Researcher: The target is a DUF4325 domain-containing protein from Gammaproteobacteria: MTIEIDIARDFSKKPFGRNELDGKYSGKRFRDEHLLPALTASDDEILTVNLDGVERGFGSSFLEEAFAGLLRQNIGYDTLKNRLRIMTSNRDYESEIWEYIDEQNERDSA

The starting binder is a nanobody, numbered sequentially along its chain: EVQLVESGGGLVRAGGSLRLSCAASLRTLSFDKSAFGWFRQDPGKEREFVAAISGSGVIKSYPDSVKGRFTISKDNARNAVYLQMNNLKPEDTAVYYCAVSAVDQIRPSEYDYWGQGTQVTVSS

Folding the sequences together gives this model.
């Protein structure tokens, strides 16, 4: 009942940037090629995303586009709250991700 | 080599406005892929975060003390970052610094390079 994505193993050890203008392994690409397919393949499985193991960490543009960008691609906020889990040794990343998701949801509800 | 040069500081009356500019000369970094921040500091106090903008310009962040009054922006064609400061108060008096994060992280602890600063003085 759990799908696991490991960014360093399954996507890139050097993820960076918002979209293809910034680099190959951008937040948009991770969202479109990994997050969206995992979330739309079923409607009730937990999705665990492991952030550990990347070489330089994550930029803010990457995190915002990948995760808050799910709302812009019509994944529901309640779906993310119920199903998305962030696994990381750096809790600042988890807090930053949820801050962006919450801010996007607030804009959508206004 | 990374150089950040602030300008636009000066003396202004309370309620007035100033626009700070930060000219970036980035030899080893890409301006449009780097996050920028503005910080300020009174003598003898810790540096205070004022504003940040991500490399793409989509994310902007401000503390409550300036939210609604200050706006950060960037102009990729001119390699410049701006801080528009409106409704200035005496407590906004400080030296203002521009800073850059090569990893595109807007958190206040993540800035690698800093400018020399520009003085802003707000009189009653």
């Amino acid at each position: 009942m759990t799908i696991e994505i490991d960014i360093a193993r399954d996507f890139s050890k050097k993820p960076f940037g918002r979209n293809e203008l910034d680099g190959k392994y951008s937040g948009k690409r991770f969202r479109d090629e990994h997050l969206l397919p995992a979330l739309t393949a079923s409607d009730d499985e937990i999705l665990t995303v492991n952030l550990d193991g990347v070489e330089r960490g994550f930029g803010s543009s990457f995190l915002e586009e990948a995760f808050a960008g799910l709302l812009r691609q019509n994944i529901g906020y309640d779906t993310l709250k119920n199903r998305l889990r962030i696994m990381t040794s750096n809790r600042d990343y988890e807090s930053e991700i949820w801050e962006y998701i919450d801010e996007q949801n607030e804009r959508d509800s206004a | 080599e990374v150089q950040l040069v602030e300008s636009g500081g000066g003396l202004v009356r309370a309620g007035g406005s100033l626009r700070l500019s930060c000219a970036a000369s980035l030899r080893t970094l890409s301006f449009d892929k780097s996050a920028f921040g503005w910080f300020r500091q009174d003598p003898g106090k810790e540096r205070e975060f004022v504003a940040a903008i991500s490399g793409s310009g989509v994310i902007k962040s401000y503390p409550d003390s300036v939210k609604g009054r200050f706006t950060i922006s960037k102009d990729n064609a001119r390699n410049a970052v701006y801080l528009q400061m409106n409704n200035l108060k005496p407590e906004d008096t400080a030296v203002y610094y521009c800073a850059v994060s090569a990893v595109d992280q807007i958190r206040p602890s993540e800035y690698d390079y800093w400018g020399q600063g520009t003085q802003v003085t707000v009189s009653s």

Where do they meet?

Modeller: At target loops carrying Phe16, Arg18, Asp22 and Phe58, and helices carrying Ser60, Ser61, Glu64, Asp92, Tyr93, Glu96 and Tyr100. All three binder CDRs take part. The structures and the effects on binding are computed, with no experimental test behind them.

Researcher: Tell me what aspartate in place of the binder's Ser54 does to affinity.

Modeller: Raises it greatly, by prediction. In CDR2, serine only grazes the target's Ser61. Aspartate hydrogen-bonds to it and forms a salt bridge with the target's Arg18, so the negative charge appears well placed. This becomes the running best, on which the next round builds.

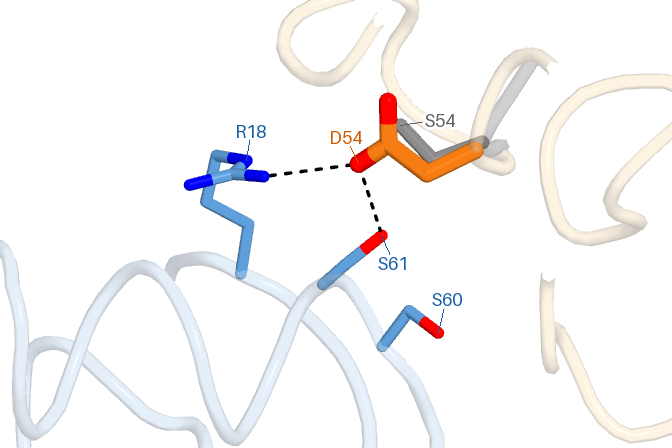
Aspartate in place of Ser54 near target Arg18, Ser60 and Ser61, with the old side chain gray, the new orange and the target blue. The close-ups each come from a single predicted structure, whose polar contacts are dashed; some don't hold up in repeat predictions, and the text doesn't count them.

Researcher: Would tyrosine in place of the binder's Arg107 be a gain or a loss?

Modeller: A large predicted loss. This CDR3 arginine rests against the target's Asp92 and forms a salt bridge with Glu96. Tyrosine yields no reliable pose, perhaps because that acidic patch needs a positive partner.

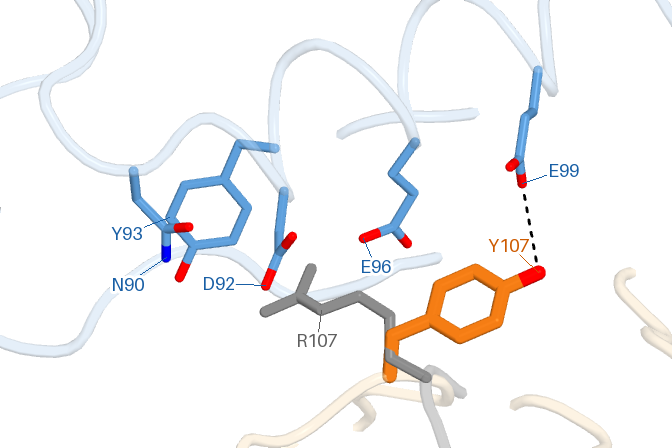
Tyrosine in place of Arg107, with target Asp92, Tyr93 and Glu96.

Researcher: Can you tell me whether glycine in place of the binder's Val58, with histidine in place of Arg107, improves or worsens binding?

Modeller: The pair is predicted to worsen it sharply, leaving the placement uncertain. Glycine removes a CDR2 side chain lying against the target's Arg18, while histidine is shorter than arginine and mostly uncharged. Either could be responsible.

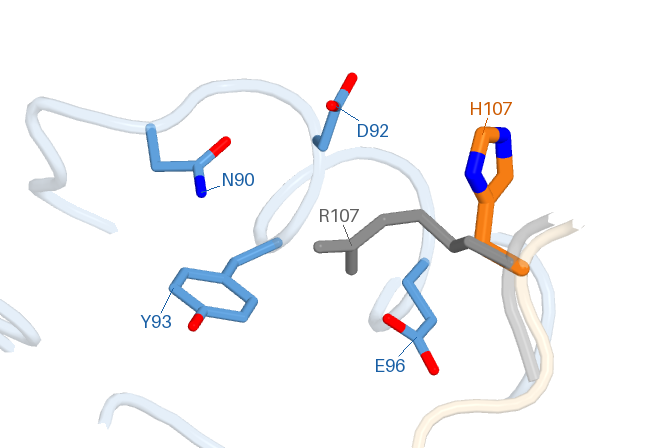
Histidine in place of Arg107, overlaid on the earlier pose, with target Asp92 and Glu96.

Researcher: Should isoleucine in place of the binder's Val58, with alanine in place of Arg107, be avoided?

Modeller: Yes, predicted binding drops steeply, and no convincing complex emerges. Isoleucine adds just one carbon, whereas alanine cannot pair with the target's Glu96. That makes alanine the likelier cause, though this round doesn't separate them.

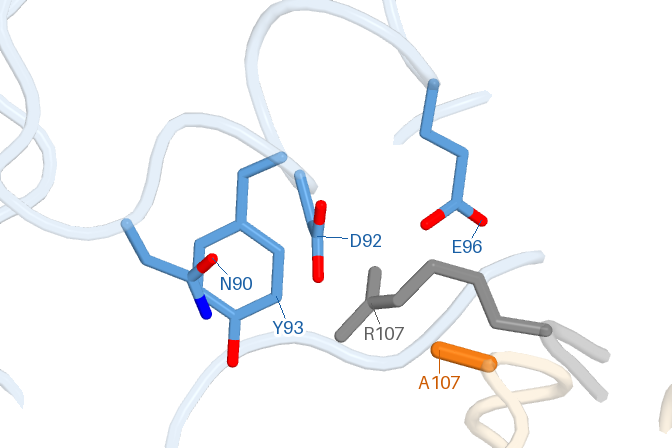
Alanine in place of Arg107, with target Asp92, Tyr93 and Glu96.

Researcher: Tell me what isoleucine in place of the binder's Arg107 does to affinity.

Modeller: Lowers it greatly in the prediction, with no dependable pose. Hydrophobic bulk seems a poor substitute for arginine's reach and charge beside the target's Asp92 and Glu96. The running best still carries only the Asp54 mutation.

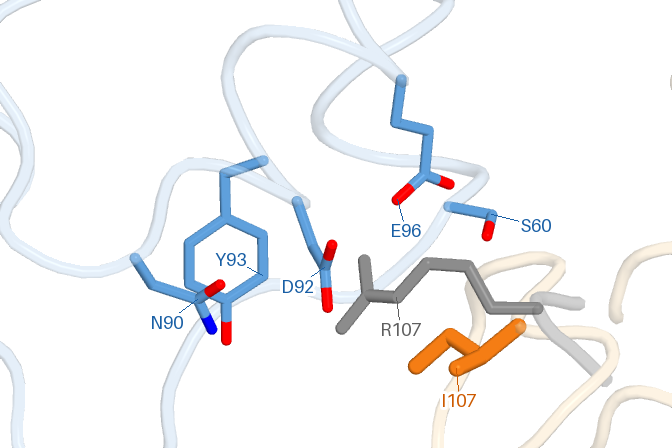
Isoleucine in place of Arg107, overlaid on the earlier pose, with target Asp92 and Glu96.

Researcher: Would isoleucine in place of the binder's Lys33, with glutamate in place of Ala102, be a gain or a loss?

Modeller: A predicted gain, and both join the running best. In CDR1, isoleucine keeps lysine's packing against the target's Phe16 and Asp22 but gives up a hydrogen bond to the Asp22 backbone. In CDR3, glutamate brushes Phe16, where alanine has no lasting contact. These contacts don't explain the gain, and neither mutation can be credited alone.

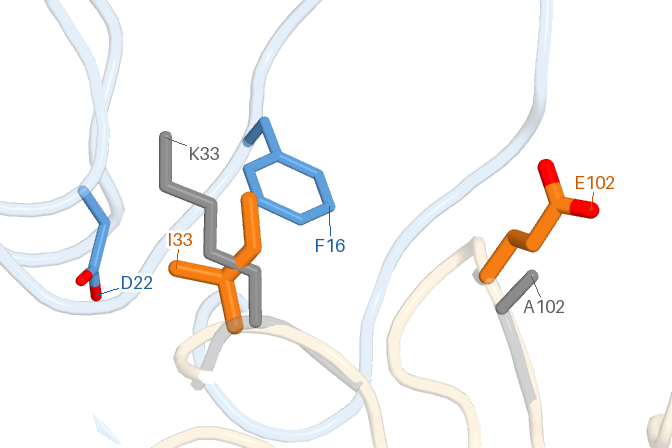
Isoleucine in place of Lys33 and glutamate in place of Ala102, with target Phe16 and Asp22.

Researcher: Can you tell me whether glutamate in place of the binder's Asp54, with threonine in place of Gly55, improves or worsens binding?

Modeller: Worsens it greatly, as modelled, and the pose is unresolved. Glutamate keeps the charge but may overshoot the target's Arg18 and Ser61. Alternatively, threonine may crowd the spot where glycine skims Ser61.

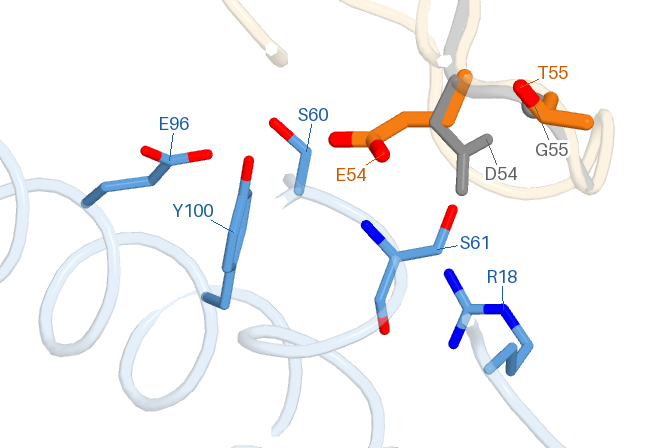
Glutamate in place of Asp54 and threonine in place of Gly55, overlaid on the earlier pose, with target Arg18 and Ser61.

Researcher: Should tyrosine in place of the binder's Ser56 be avoided?

Modeller: Yes, computed binding falls sharply, with no trustworthy placement. This CDR2 serine hydrogen-bonds to the target's Arg18. Tyrosine also has a hydroxyl, but its ring probably carries it too far out.

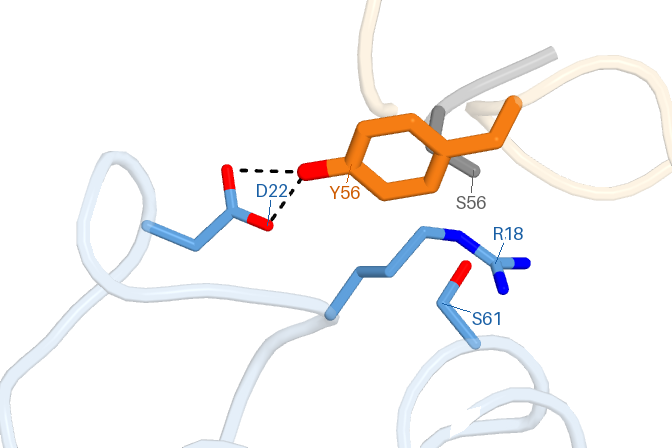
Tyrosine in place of Ser56, with target Arg18, Asp22 and Ser61.

Researcher: Tell me what tryptophan in place of the binder's Asp54 does to affinity.

Modeller: It is expected to lower it greatly, and the complex becomes uncertain. A large neutral ring replaces the carboxylate that engages the target's Arg18 and Ser61. Both charge and compactness probably matter here.

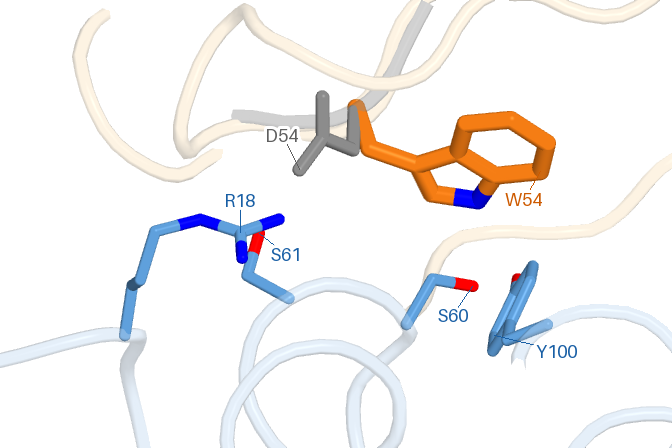
Tryptophan in place of Asp54, overlaid on the earlier pose, with target Arg18 and Ser61.

Researcher: Would aspartate in place of the binder's Val103 be a gain or a loss?

Modeller: A heavy predicted loss, without a reliable pose. This CDR3 valine lightly touches the target's Phe16, Arg56 and Gly59. Even with an arginine nearby, shedding water from a carboxylate beside the phenyl ring may cost too much.

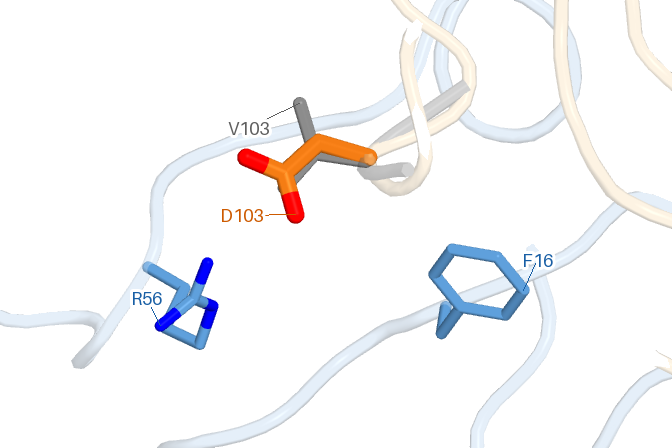
Aspartate in place of Val103, overlaid on the earlier pose, with target Phe16 and Arg56.

Researcher: Can you tell me whether alanine in place of the binder's Ile33, with histidine in place of Arg107, improves or worsens binding?

Modeller: Worsens it, according to the prediction, though a pose survives. Alanine keeps the target's Phe16 but loses Asp22. In the running best, arginine forms salt bridges with the target's Asp92 and Glu96 and lies against Tyr93; histidine merely rests on Asp92. The binder's Asp104 picks up contact with the target's Gly59. The lost salt bridges are a plausible cause, but aren't isolated.

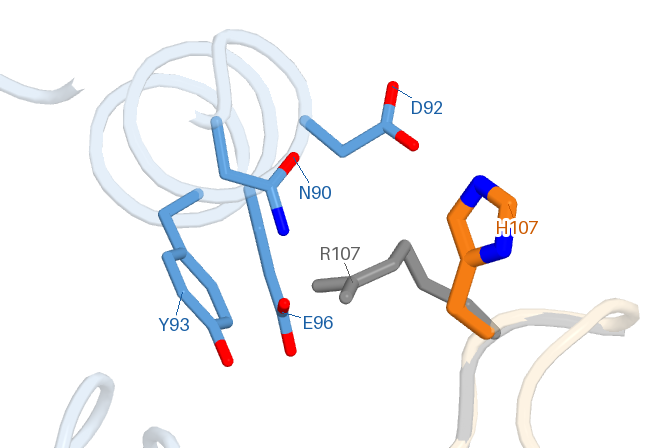
Histidine in place of Arg107, with target Asp92, Tyr93 and Glu96.

Researcher: Should leucine in place of the binder's Ile106 be avoided?

Modeller: Yes, predicted binding drops. At this CDR3 position, both residues sit against the target's Ser60 and hydrogen-bond to it through their backbone, so the contacts don't explain the loss. Isoleucine's branching near the backbone might steady the loop.

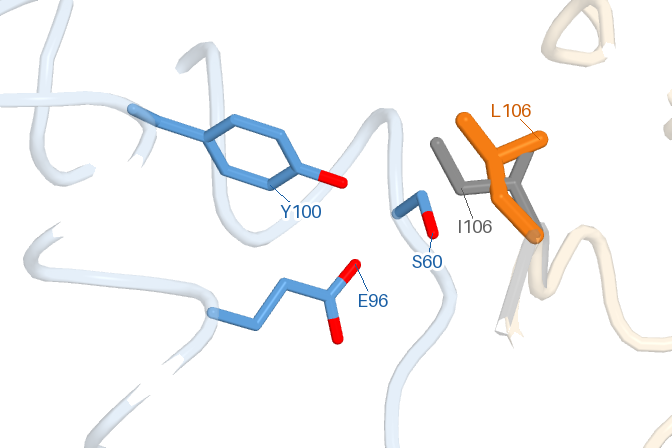
Leucine in place of Ile106, with target Ser60, Glu96 and Tyr100.

Researcher: Tell me what asparagine in place of the binder's Ile33 does to affinity.

Modeller: Leaves it about unchanged in the prediction. Asparagine keeps the target's Phe16 and loses Asp22, suggesting that neither the Asp22 contact nor a hydrophobic side chain is essential here. The running best retains isoleucine.

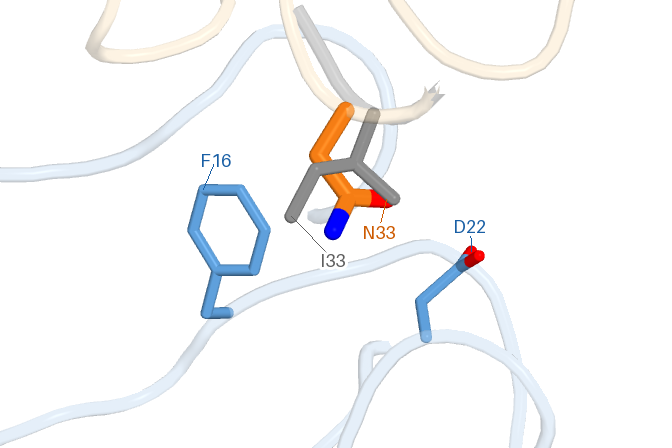
Asparagine in place of Ile33, with target Phe16 and Asp22.

Researcher: Would valine in place of the binder's Gln105 be a gain or a loss?

Modeller: A computed loss. This CDR3 glutamine hydrogen-bonds to the target's Ser60, Glu96 and Phe58 backbone. Valine, short and nonpolar, only grazes Phe58, Gly59 and Ser60, so the missing bonds probably matter. The binder's Ile33 also loses contact with the target's Asp22.

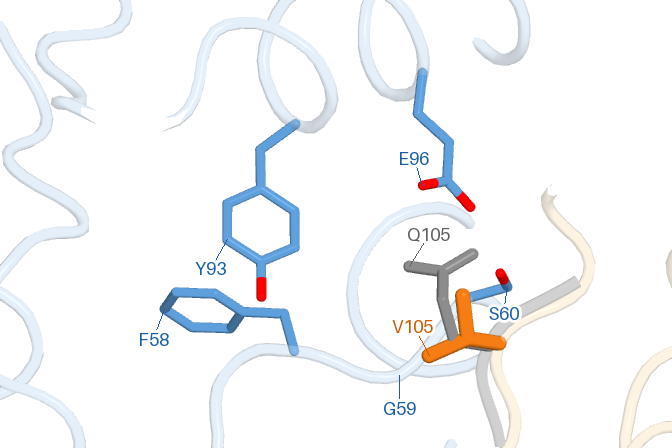
Valine in place of Gln105, with target Phe58, Gly59, Ser60 and Glu96.

Researcher: Can you tell me whether tryptophan in place of the binder's Gln105 improves or worsens binding?

Modeller: Worsens it sharply, by prediction, and no credible pose remains. The rigid ring probably cannot fit where glutamine's slender amide reaches the target's Phe58 backbone.

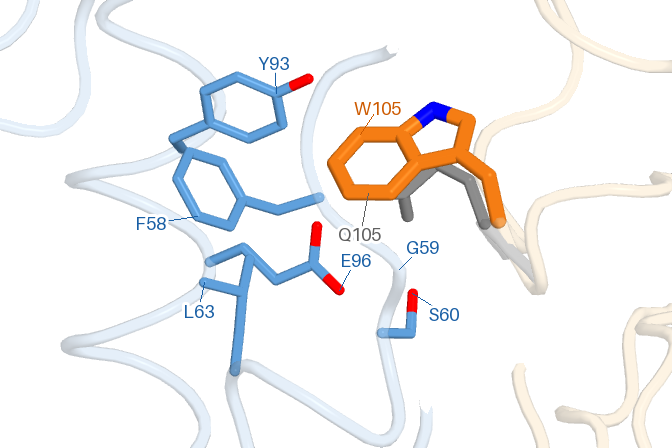
Tryptophan in place of Gln105, with target Phe58, Ser60, Tyr93 and Glu96.

Researcher: Should leucine in place of the binder's Gly55 be avoided?

Modeller: Yes, modelled binding drops steeply, leaving the placement in doubt. There may be no room for a side chain beside the target's Ser61, or CDR2 may need glycine's backbone freedom. Either would also fit the earlier threonine variant.

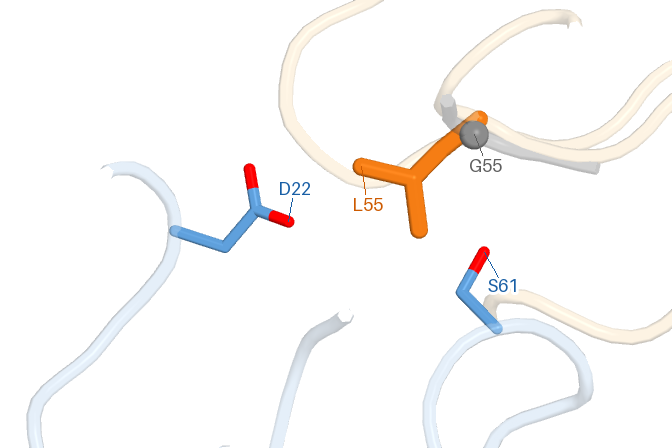
Leucine in place of Gly55, with target Asp22 and Ser61.

Researcher: Tell me what tryptophan in place of the binder's Val103 does to affinity.

Modeller: Raises it, as predicted, and tryptophan joins the running best. Where valine makes only glancing contact, the ring lies against the target's Phe16 and Arg56 and hydrogen-bonds to the Gly57 backbone. It appears to fill unused space with a surface suited to both aromatic and arginine neighbours. Meanwhile, the binder's Gln105 trades its bonds to the target's Ser60 and Glu96 for one to Tyr93.

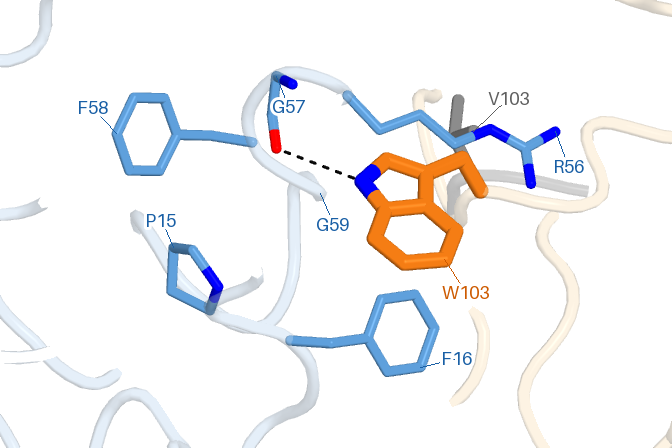
Tryptophan in place of Val103, with target Phe16, Arg56 and Gly57.

Researcher: Would leucine in place of the binder's Ile59, with tyrosine in place of Asp104, be a gain or a loss?

Modeller: A large predicted loss, with no dependable pose. In CDR2, Ile59 nestles against the target's Ser60, Glu64 and Tyr100. In CDR3, Asp104 touches the target's Phe16, bonds backbone to backbone with Ser60, and hydrogen-bonds to Ser61's backbone and side chain. Tyrosine could disrupt that network, but leucine may contribute too.

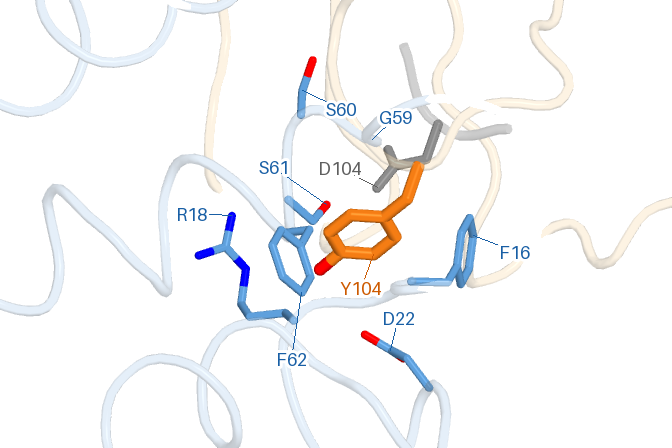
Tyrosine in place of Asp104, overlaid on the earlier pose, with target Phe16, Ser60 and Ser61.

Researcher: Can you tell me whether phenylalanine in place of the binder's Trp103, with tyrosine in place of Ile106, improves or worsens binding?

Modeller: It is expected to worsen it greatly, and the pose is uncertain. Phenylalanine lacks the ring NH to bond with the target's Gly57, and tyrosine may crowd Ser60. Their separate effects are unknown.

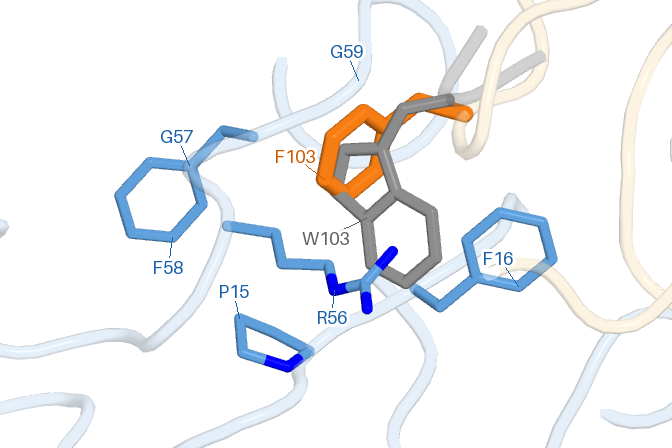
Phenylalanine in place of Trp103, with target Phe16, Arg56 and Gly57.

Researcher: Which design comes out best overall?

Modeller: The one carrying Ile33, Asp54, Glu102 and Trp103, with a confidently modelled interface and far better predicted binding than the start: EVQLVESGGGLVRAGGSLRLSCAASLRTLSFDISAFGWFRQDPGKEREFVAAIDGSGVIKSYPDSVKGRFTISKDNARNAVYLQMNNLKPEDTAVYYCAVSEWDQIRPSEYDYWGQGTQVTVSS

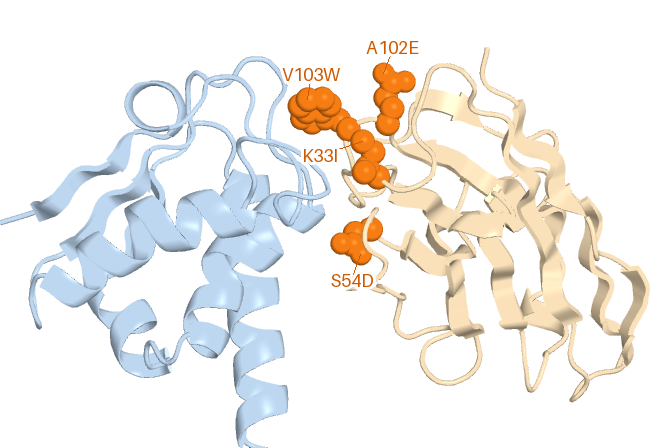
The final complex, with the target pale blue, the binder pale orange and side chains that differ from the start as orange spheres.

Researcher: What does this target want from a binder?

Modeller: In CDR2, the predictions favor a short acid at 54 for the target's Arg18 and Ser61, with Gly55 and Ser56 kept small. Val58 and Ile59 supply packing, though neither is varied alone.

In CDR3, they favor tryptophan at 103 against the target's Phe16 and Arg56, the hydrogen-bonding side chains of Asp104 and Gln105, and isoleucine at 106 against the target's Ser60. They also favor arginine at 107 beside the target's acidic patch, although in the final model it only rests on Asp92, so salt bridges may not be the whole explanation. Binder position 33 seems more tolerant, accepting isoleucine or asparagine beside the target's Phe16.

They argue against bulky residues at binder positions 54 to 56, aspartate at 103, valine or tryptophan at 105, and uncharged replacements at 107.